The target was a protein from an unclassified member of the Elusimicrobiota, containing a response regulatory domain.

Target sequence: MPGNILIADDDQAMLRLYARIFTGSGYSITMASSFTEASGLIEANHYDLLITDLMLTDGLGTELIRLLEKKRADAKSLLVTGSSPAEAKMSRSGIVKYFEKPFKVEQFMAAVAKTLSA

The binder was a nanobody (VHH) of 119 residues, with this starting sequence: EVQLVESGGGVVQPGGSLRLSCAASGSTFTSLGLYWYRQAAGIERELIATINSDGEIFYVDSVKGRFTISRDNSENTMYLQMNSLRAEDTGLYYCAAFLRIGRRRGQYWGQGTLVTVSS

Predicted starting complex, target first:
Amino acid sequence: MPGNILIADDDQAMLRLYARIFTGSGYSITMASSFTEASGLIEANHYDLLITDLMLTDGLGTELIRLLEKKRADAKSLLVTGSSPAEAKMSRSGIVKYFEKPFKVEQFMAAVAKTLSA
Amino acid sequence: EVQLVESGGGVVQPGGSLRLSCAASGSTFTSLGLYWYRQAAGIERELIATINSDGEIFYVDSVKGRFTISRDNSENTMYLQMNSLRAEDTGLYYCAAFLRIGRRRGQYWGQGTLVTVSS
Repeated sequence: MPGNILIADDDQAMLRLYARIFTGSGYSITMASSFTEASGLIEANHYDLLITDLMLTDGLGTELIRLLEKKRADAKSLLVTGSSPAEAKMSRSGIVKYFEKPFKVEQFMAAVAKTLSA
Repeated sequence: EVQLVESGGGVVQPGGSLRLSCAASGSTFTSLGLYWYRQAAGIERELIATINSDGEIFYVDSVKGRFTISRDNSENTMYLQMNSLRAEDTGLYYCAAFLRIGRRRGQYWGQGTLVTVSS
């Protein structure tokens, strides 16, 4: 079955990029442009993967990961950041997987598939 | 830099009410995303409510309809009105703030105020 993916990023150009690269992928994609919007979606819905920027306009992506993990222990997350790994802090639930910007589409899509199959 | 101080915690009967306050100092209050978290003994803290600078509000299902978050920009204070309190609401309540100004963005935490719901 295809995975249900939530993408949180406050950069509209990135959201348009995500829409293009997931076209035809078989994944079900929902996009949020703020911490508050993403929080509401996580609370109301079921997602297998959260892809989130570290810094959203109104909150930290690592706090979204905590919310998702509380809601669903088997959900996965992928932190996408333009920062070094030292700035991508570990959550209390475990090591946060991350992917650096800028990225090549093929490498990113392979990481998504690997994260979902883990 | 943002400093946050919670107050208003206490002991209350089931079904009772409390109003928590979070006073902020340092940075511009109107630009902050604001949050309430709670932590029961032996459990990781959980987000329970948010109010951002645009006034958008989120509640987790366990408090929705019972708790109300608000902000008063003239007093640099966020509030959490807690009604119909239950034993499972017992815990340490933290306010938090997120600041996104240039390169000084980050999350800031208060020290917490204890809420005990018991008969």

The site on the target comprised two helical stretches, F35 to E43 and E63 to K70, and nearby loop residues, notably M55 to L60. It mixed nonpolar side chains, such as F35 and L67, with acidic ones, such as E43, D58 and E63. The nanobody met this surface with its framework and its three complementarity-determining regions (CDRs). Numbering is sequential along each chain and follows no antibody scheme.

All structures and binding effects described here were predicted by computation, and none was measured. Each candidate carried one edit and was compared with the parent sequence, meaning the best design up to that point.

## Candidate 1: D54→R

The edit D54→R, in CDR2, left predicted affinity about the same. D54 had no steady contact with the target, and the arginine only grazed target S34. Elsewhere, binder N52 gained a hydrogen bond to target T36, while binder R100 stopped packing against target L56. The position was probably too peripheral for a charge reversal to matter, and the edit was not kept.

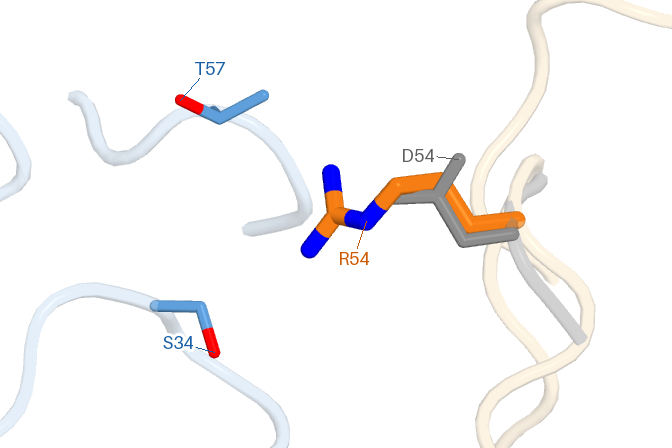
The D54→R edit is shown with the old side chain in gray, the new one in orange, and target S34 and T57 in blue. Throughout, dashed lines are the polar contacts of just the one model drawn; the text follows the consensus of the predictions, so the two can differ.

## Candidate 2: I57→T

With I57→T, also in CDR2, the modelled interface deteriorated sharply. I57 had only brushed target T36, yet the variant could not be placed confidently on the target. So slight a contact did not explain the result, although the smaller, more polar threonine may have given CDR2 less internal support. The parent sequence stood.

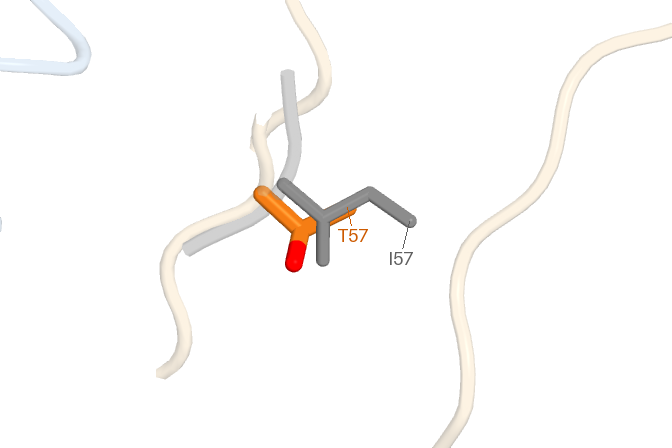
The I57→T edit is shown with no target residue close enough to draw.

## Candidate 3: G33→A

Predicted affinity was higher after G33→A in CDR1. Glycine, which lacks a side chain, had made no steady target contact, whereas the alanine packed against target D58. Its methyl group probably filled a small space beside a residue already hydrogen-bonded by binder Y35 and N52, and it may also have stiffened the backbone. This candidate became the parent sequence.

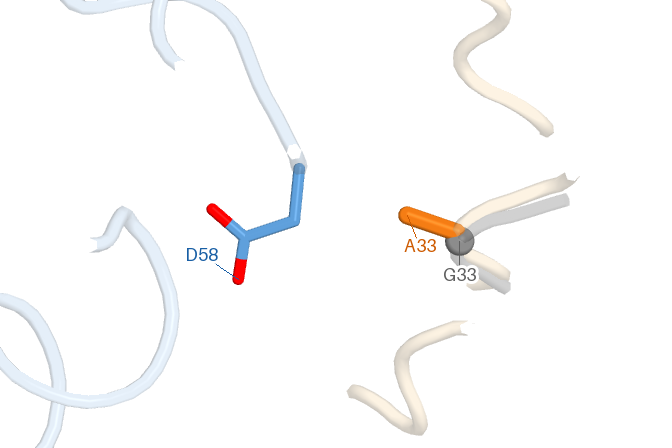
The G33→A edit is shown beside target D58.

## Candidate 4: D54→R

Repeated on the parent sequence carrying A33, D54→R made no appreciable difference to predicted affinity. Where aspartate had no lasting contact, arginine lightly touched target S34 and T57, and binder N52 again gained a hydrogen bond to target T36. These additions brought no clear benefit, and D54 remained.

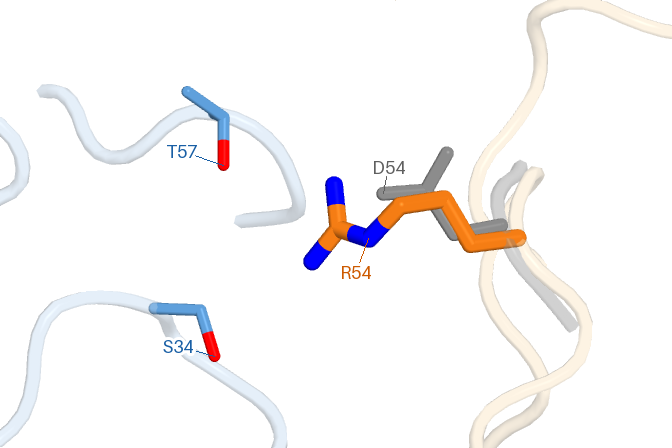
The D54→R edit appears with target S34 and T57.

## Candidate 5: F58→Y

The CDR2 edit F58→Y gave much lower predicted affinity. Binder F58 had rested against target S39, G40, E43 and L67, spanning both helices, but the tyrosine variant had no reliable binding geometry. Tyrosine adds only a hydroxyl group, which suggested that this spot lacked either room or a hydrogen-bonding partner for it. The edit was discarded.

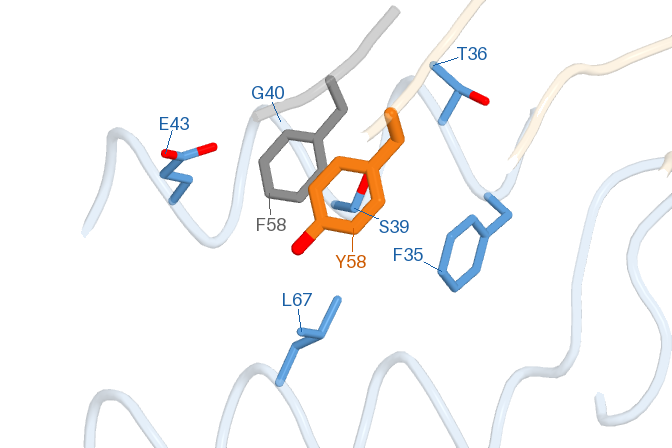
The F58→Y edit is shown among target F35, T36, S39, G40, E43 and L67.

## Candidate 6: F98→V

The modelled interface deteriorated greatly with F98→V in CDR3. Binder F98 had lain along the target loop, contacting M55, T57, D58, G59 and L60. With valine, no convincing complex emerged. A short, branched side chain presumably could not cover the surface reached by the broad ring, and F98 was retained.

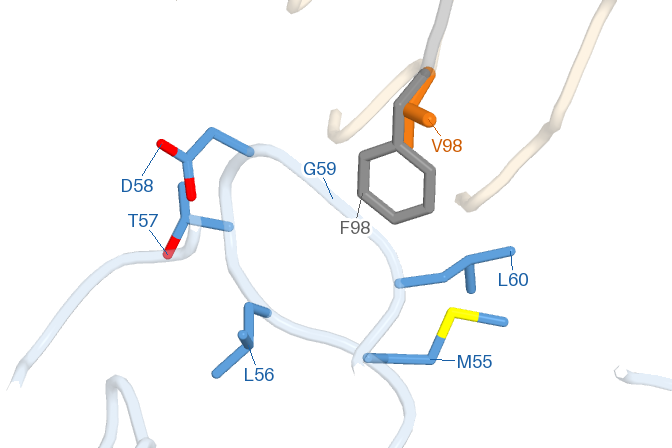
The F98→V variant is laid onto the parent's pose, with target residues M55 to L60.

## Candidate 7: F98→R

At the same position, F98→R left predicted affinity far lower. The ring's packing on the target loop gave way to an uncertain placement of the whole binder. Arginine is long and could in principle pair with target D58, but a flexible, charged group was probably a poor substitute for a nonpolar face. The parent sequence was unchanged.

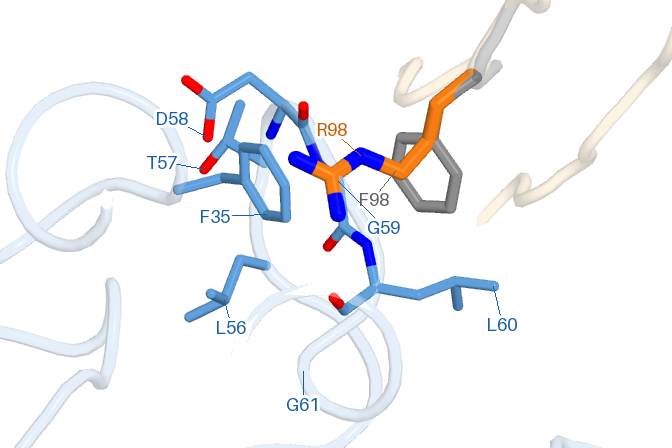
The F98→R variant is overlaid on the parent's pose, with target F35 and L56 to G61.

## Candidate 8: F98→L

The edit F98→L caused a large deterioration in the modelled interface and was set aside. Leucine preserved the nonpolar character of the side chain facing the target loop, yet yielded no dependable pose. Together with the valine and arginine results, this suggested that the size and flatness of phenylalanine mattered as well as its hydrophobicity.

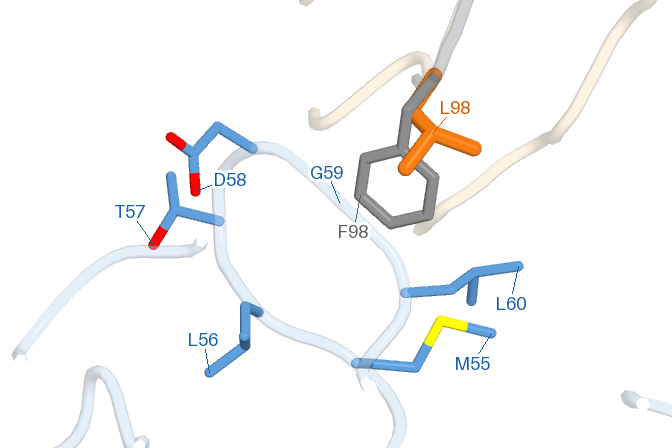
The F98→L variant is superimposed on the parent's pose, beside target residues M55 to L60.

## Candidate 9: G106→D

Predicted affinity was much lower with G106→D in CDR3. G106 had no steady target contact, so lost contacts could not account for the variant's uncertain placement. Glycine permits backbone angles that other residues resist, and CDR3 may have needed that freedom. Added negative charge near an acidic site was another possible cause. Glycine stayed.

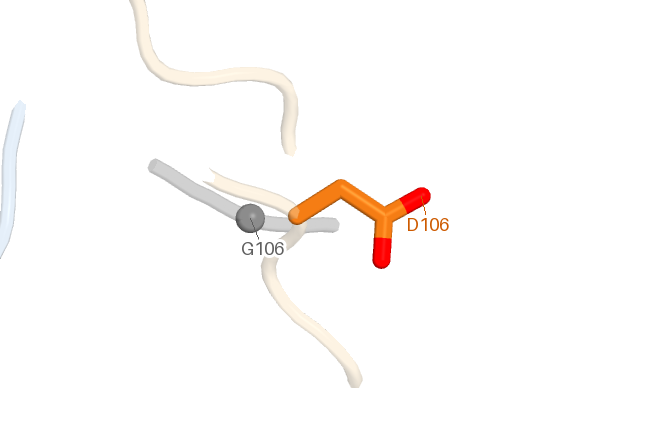
The G106→D variant is laid onto the parent's pose, with no target residue near enough to draw.

## Candidate 10: F58→L

After F58→L in CDR2, the modelled interface deteriorated severely. No trustworthy arrangement replaced the ring's contacts with target S39, G40, E43 and L67. A glycine such as G40 leaves a shallow patch on a helix where a flat ring can lie, and branched leucine probably fitted it less well. The edit was dropped.

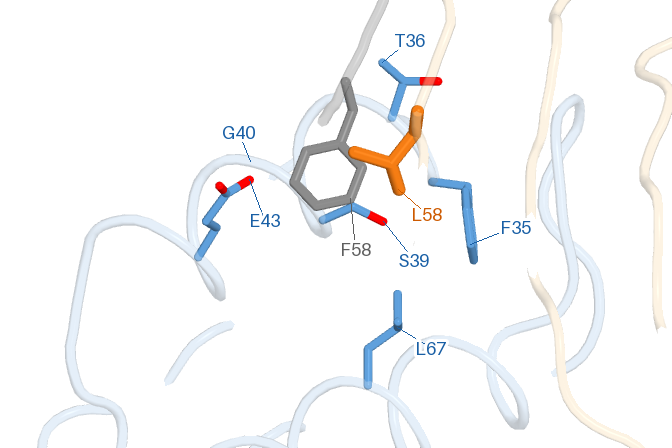
The F58→L edit appears with target F35, T36, S39, G40, E43 and L67.

## Candidate 11: Y35→L

The candidate carrying Y35→L in CDR1 had far lower predicted affinity. Binder Y35 had packed against target F35 and hydrogen-bonded to the backbone of target D58, linking a helix and the loop. The variant had no well-defined pose, plausibly because leucine offered neither the ring nor the hydroxyl. Y35 was retained.

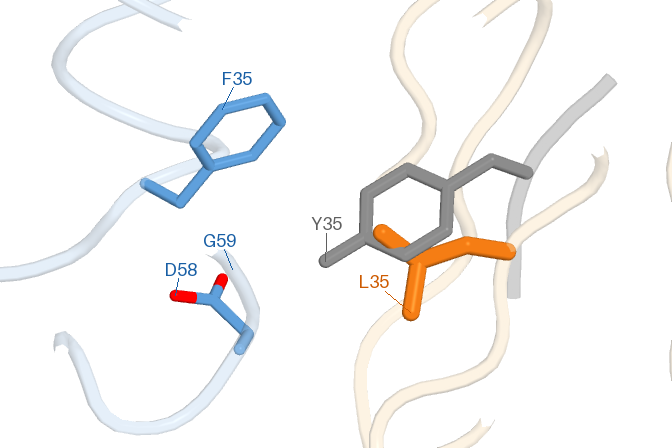
The Y35→L edit is shown with target F35, D58 and G59.

## Candidate 12: T50→M

In CDR2, T50→M made the modelled interface deteriorate steeply. T50 had made only glancing contact with target T36, and the methionine variant could not be positioned with confidence. A light contact need not imply spare room, and the longer side chain may have crowded its neighbours. The parent sequence kept threonine.

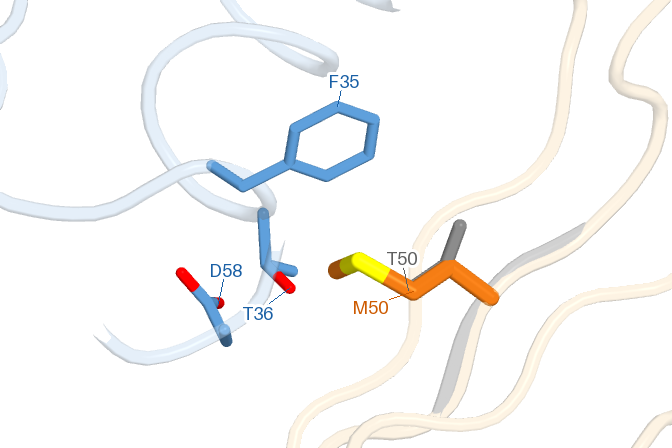
The T50→M variant is overlaid on the parent's pose, with target F35, T36 and D58.

## Candidate 13: N52→H

Much lower predicted affinity followed the CDR2 edit N52→H. Binder N52 had both hydrogen-bonded to target D58 and packed against it, whereas histidine gave no reliable complex. Histidine can also donate a hydrogen bond, but its bulkier ring probably could not reproduce the geometry of the small amide. The edit was not carried forward.

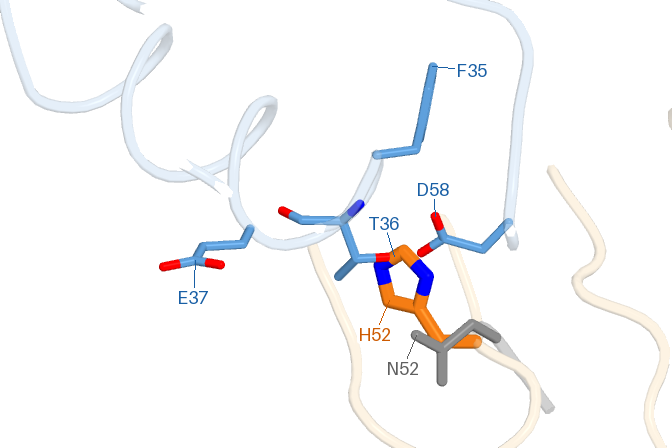
The N52→H variant is laid onto the parent's pose, with target F35, T36, E37 and D58.

## Candidate 14: F58→K

With F58→K in CDR2, predicted affinity was far lower, and the parent sequence stood. Target E43, one of the ring's packing partners, offered lysine a possible salt bridge, but the variant's binding mode was unresolved. The results for tyrosine, leucine and lysine together pointed to a patch suited to a flat, wholly nonpolar ring.

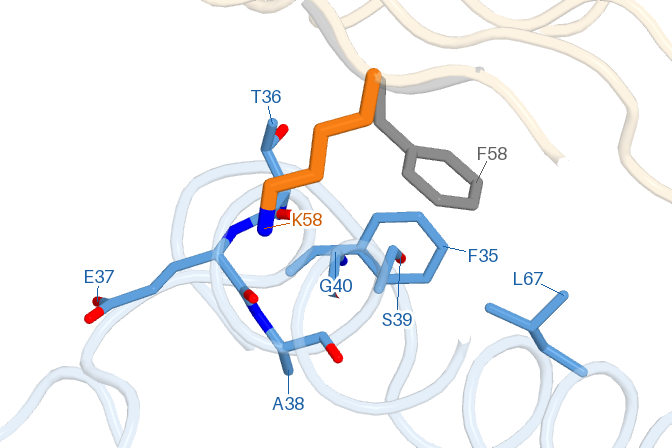
The F58→K variant is superimposed on the parent's pose, with target F35 to G40 and L67.

## Candidate 15: S31→I

The modelled interface improved with S31→I in CDR1. Neither serine nor isoleucine made steady contact with the target, and the changes appeared elsewhere. Binder N52 gained a hydrogen bond to target T36, while binder E56 gained one to target S34 and packed against T36. Binder R100 lost its salt bridge to target D10, along with its packing and backbone hydrogen bond at target M55.

Isoleucine may have shifted the loops so that CDR2 sat more closely, although the contacts did not reveal how. This candidate, carrying both I31 and A33, became the parent sequence.

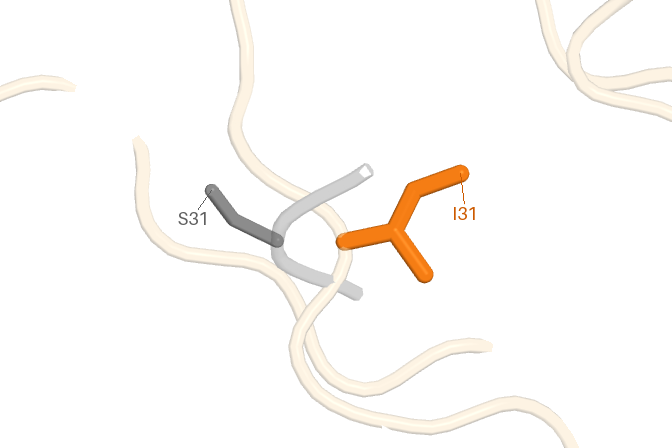
The S31→I edit is shown with no target residue within drawing range.

## Candidate 16: T50→W

The CDR2 edit T50→W resulted in much lower predicted affinity. In this parent sequence, T50 packed against target F35. Tryptophan kept that contact and also reached target S39, but binder N52 lost its hydrogen bond and packing with target D58, and binder E56 lost its hydrogen bond to target S34. As with methionine, the likely problem was bulk that displaced neighbouring residues. The edit was rejected.

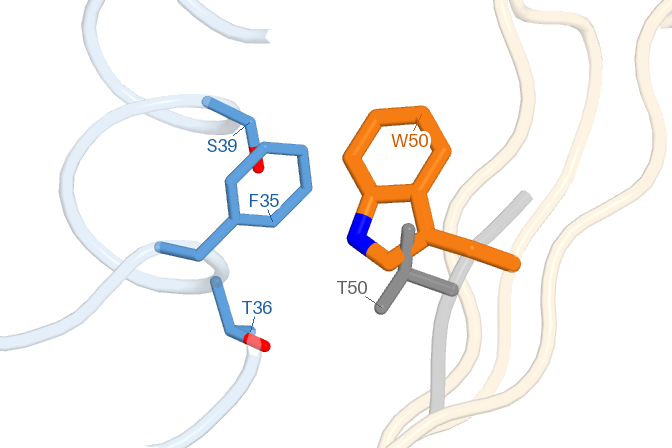
The T50→W edit is shown with target F35, T36 and S39.

## Candidate 17: E56→Y

When E56→Y was introduced into CDR2, the modelled interface deteriorated. Binder E56 had hydrogen-bonded to target S34 and packed against T36, though it lay near the like charge of target D58. Tyrosine only skimmed T36, and binder N52 lost its hydrogen bond to that residue. The lost contacts apparently outweighed any relief of repulsion, and E56 was kept.

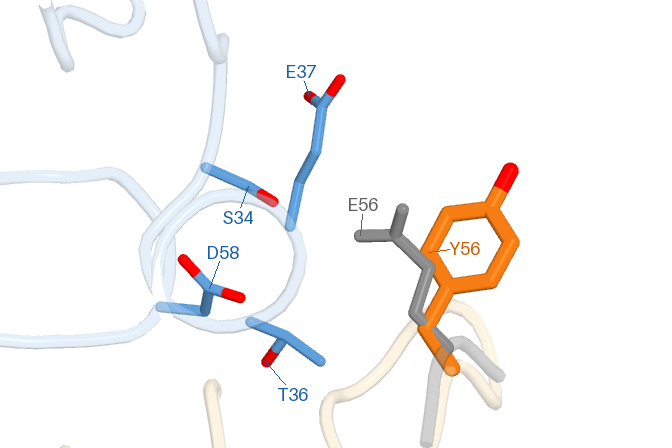
The E56→Y edit appears with target S34, T36, E37 and D58.

## The resulting design

The best design overall was candidate 15, which combined G33→A and S31→I and had far higher predicted affinity than the starting design. Its complex was modelled with confidence.

Final sequence: EVQLVESGGGVVQPGGSLRLSCAASGSTFTILALYWYRQAAGIERELIATINSDGEIFYVDSVKGRFTISRDNSENTMYLQMNSLRAEDTGLYYCAAFLRIGRRRGQYWGQGTLVTVSS

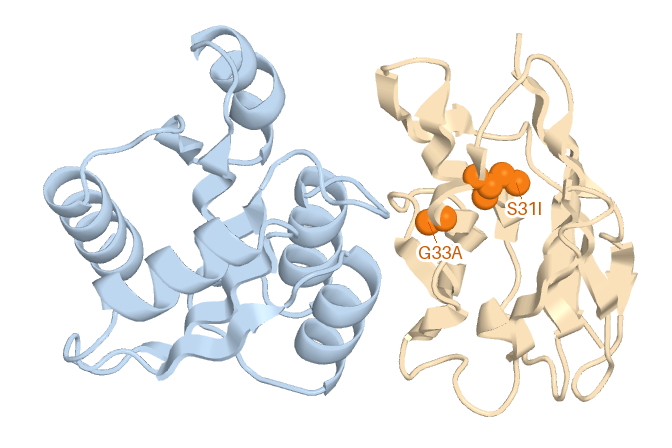
The whole final complex is shown with the target in pale blue, the binder in pale orange, and the side chains that differ from the start as orange spheres.

Against this target, the predictions favored a binder built around aromatic side chains: F58 across the two helices, F98 along the loop from M55 to L60, and Y35 between target F35 and the backbone of target D58. Between and beside these, they favored compact residues, with binder A33 against target D58, T50 against target F35, and N52 hydrogen-bonded to target T36 and D58. Glutamate was preferred to tyrosine at binder position 56, and isoleucine to serine at position 31, the latter apparently acting indirectly.

The framework completed the modelled interface, although no edit tested it. Binder Y37 hydrogen-bonded to target E63, E46 formed a salt bridge with target K70, L47 met target F35, and V60 and D61 lay against target E43.

The predictions argued against replacing the aromatic residues, even with similar ones, and against enlarging binder positions 50 or 52. Arginine or lysine brought no gain where tried, despite the acidic site. Binder I57 and G106 were also best preserved, even though they made little or no contact with the target.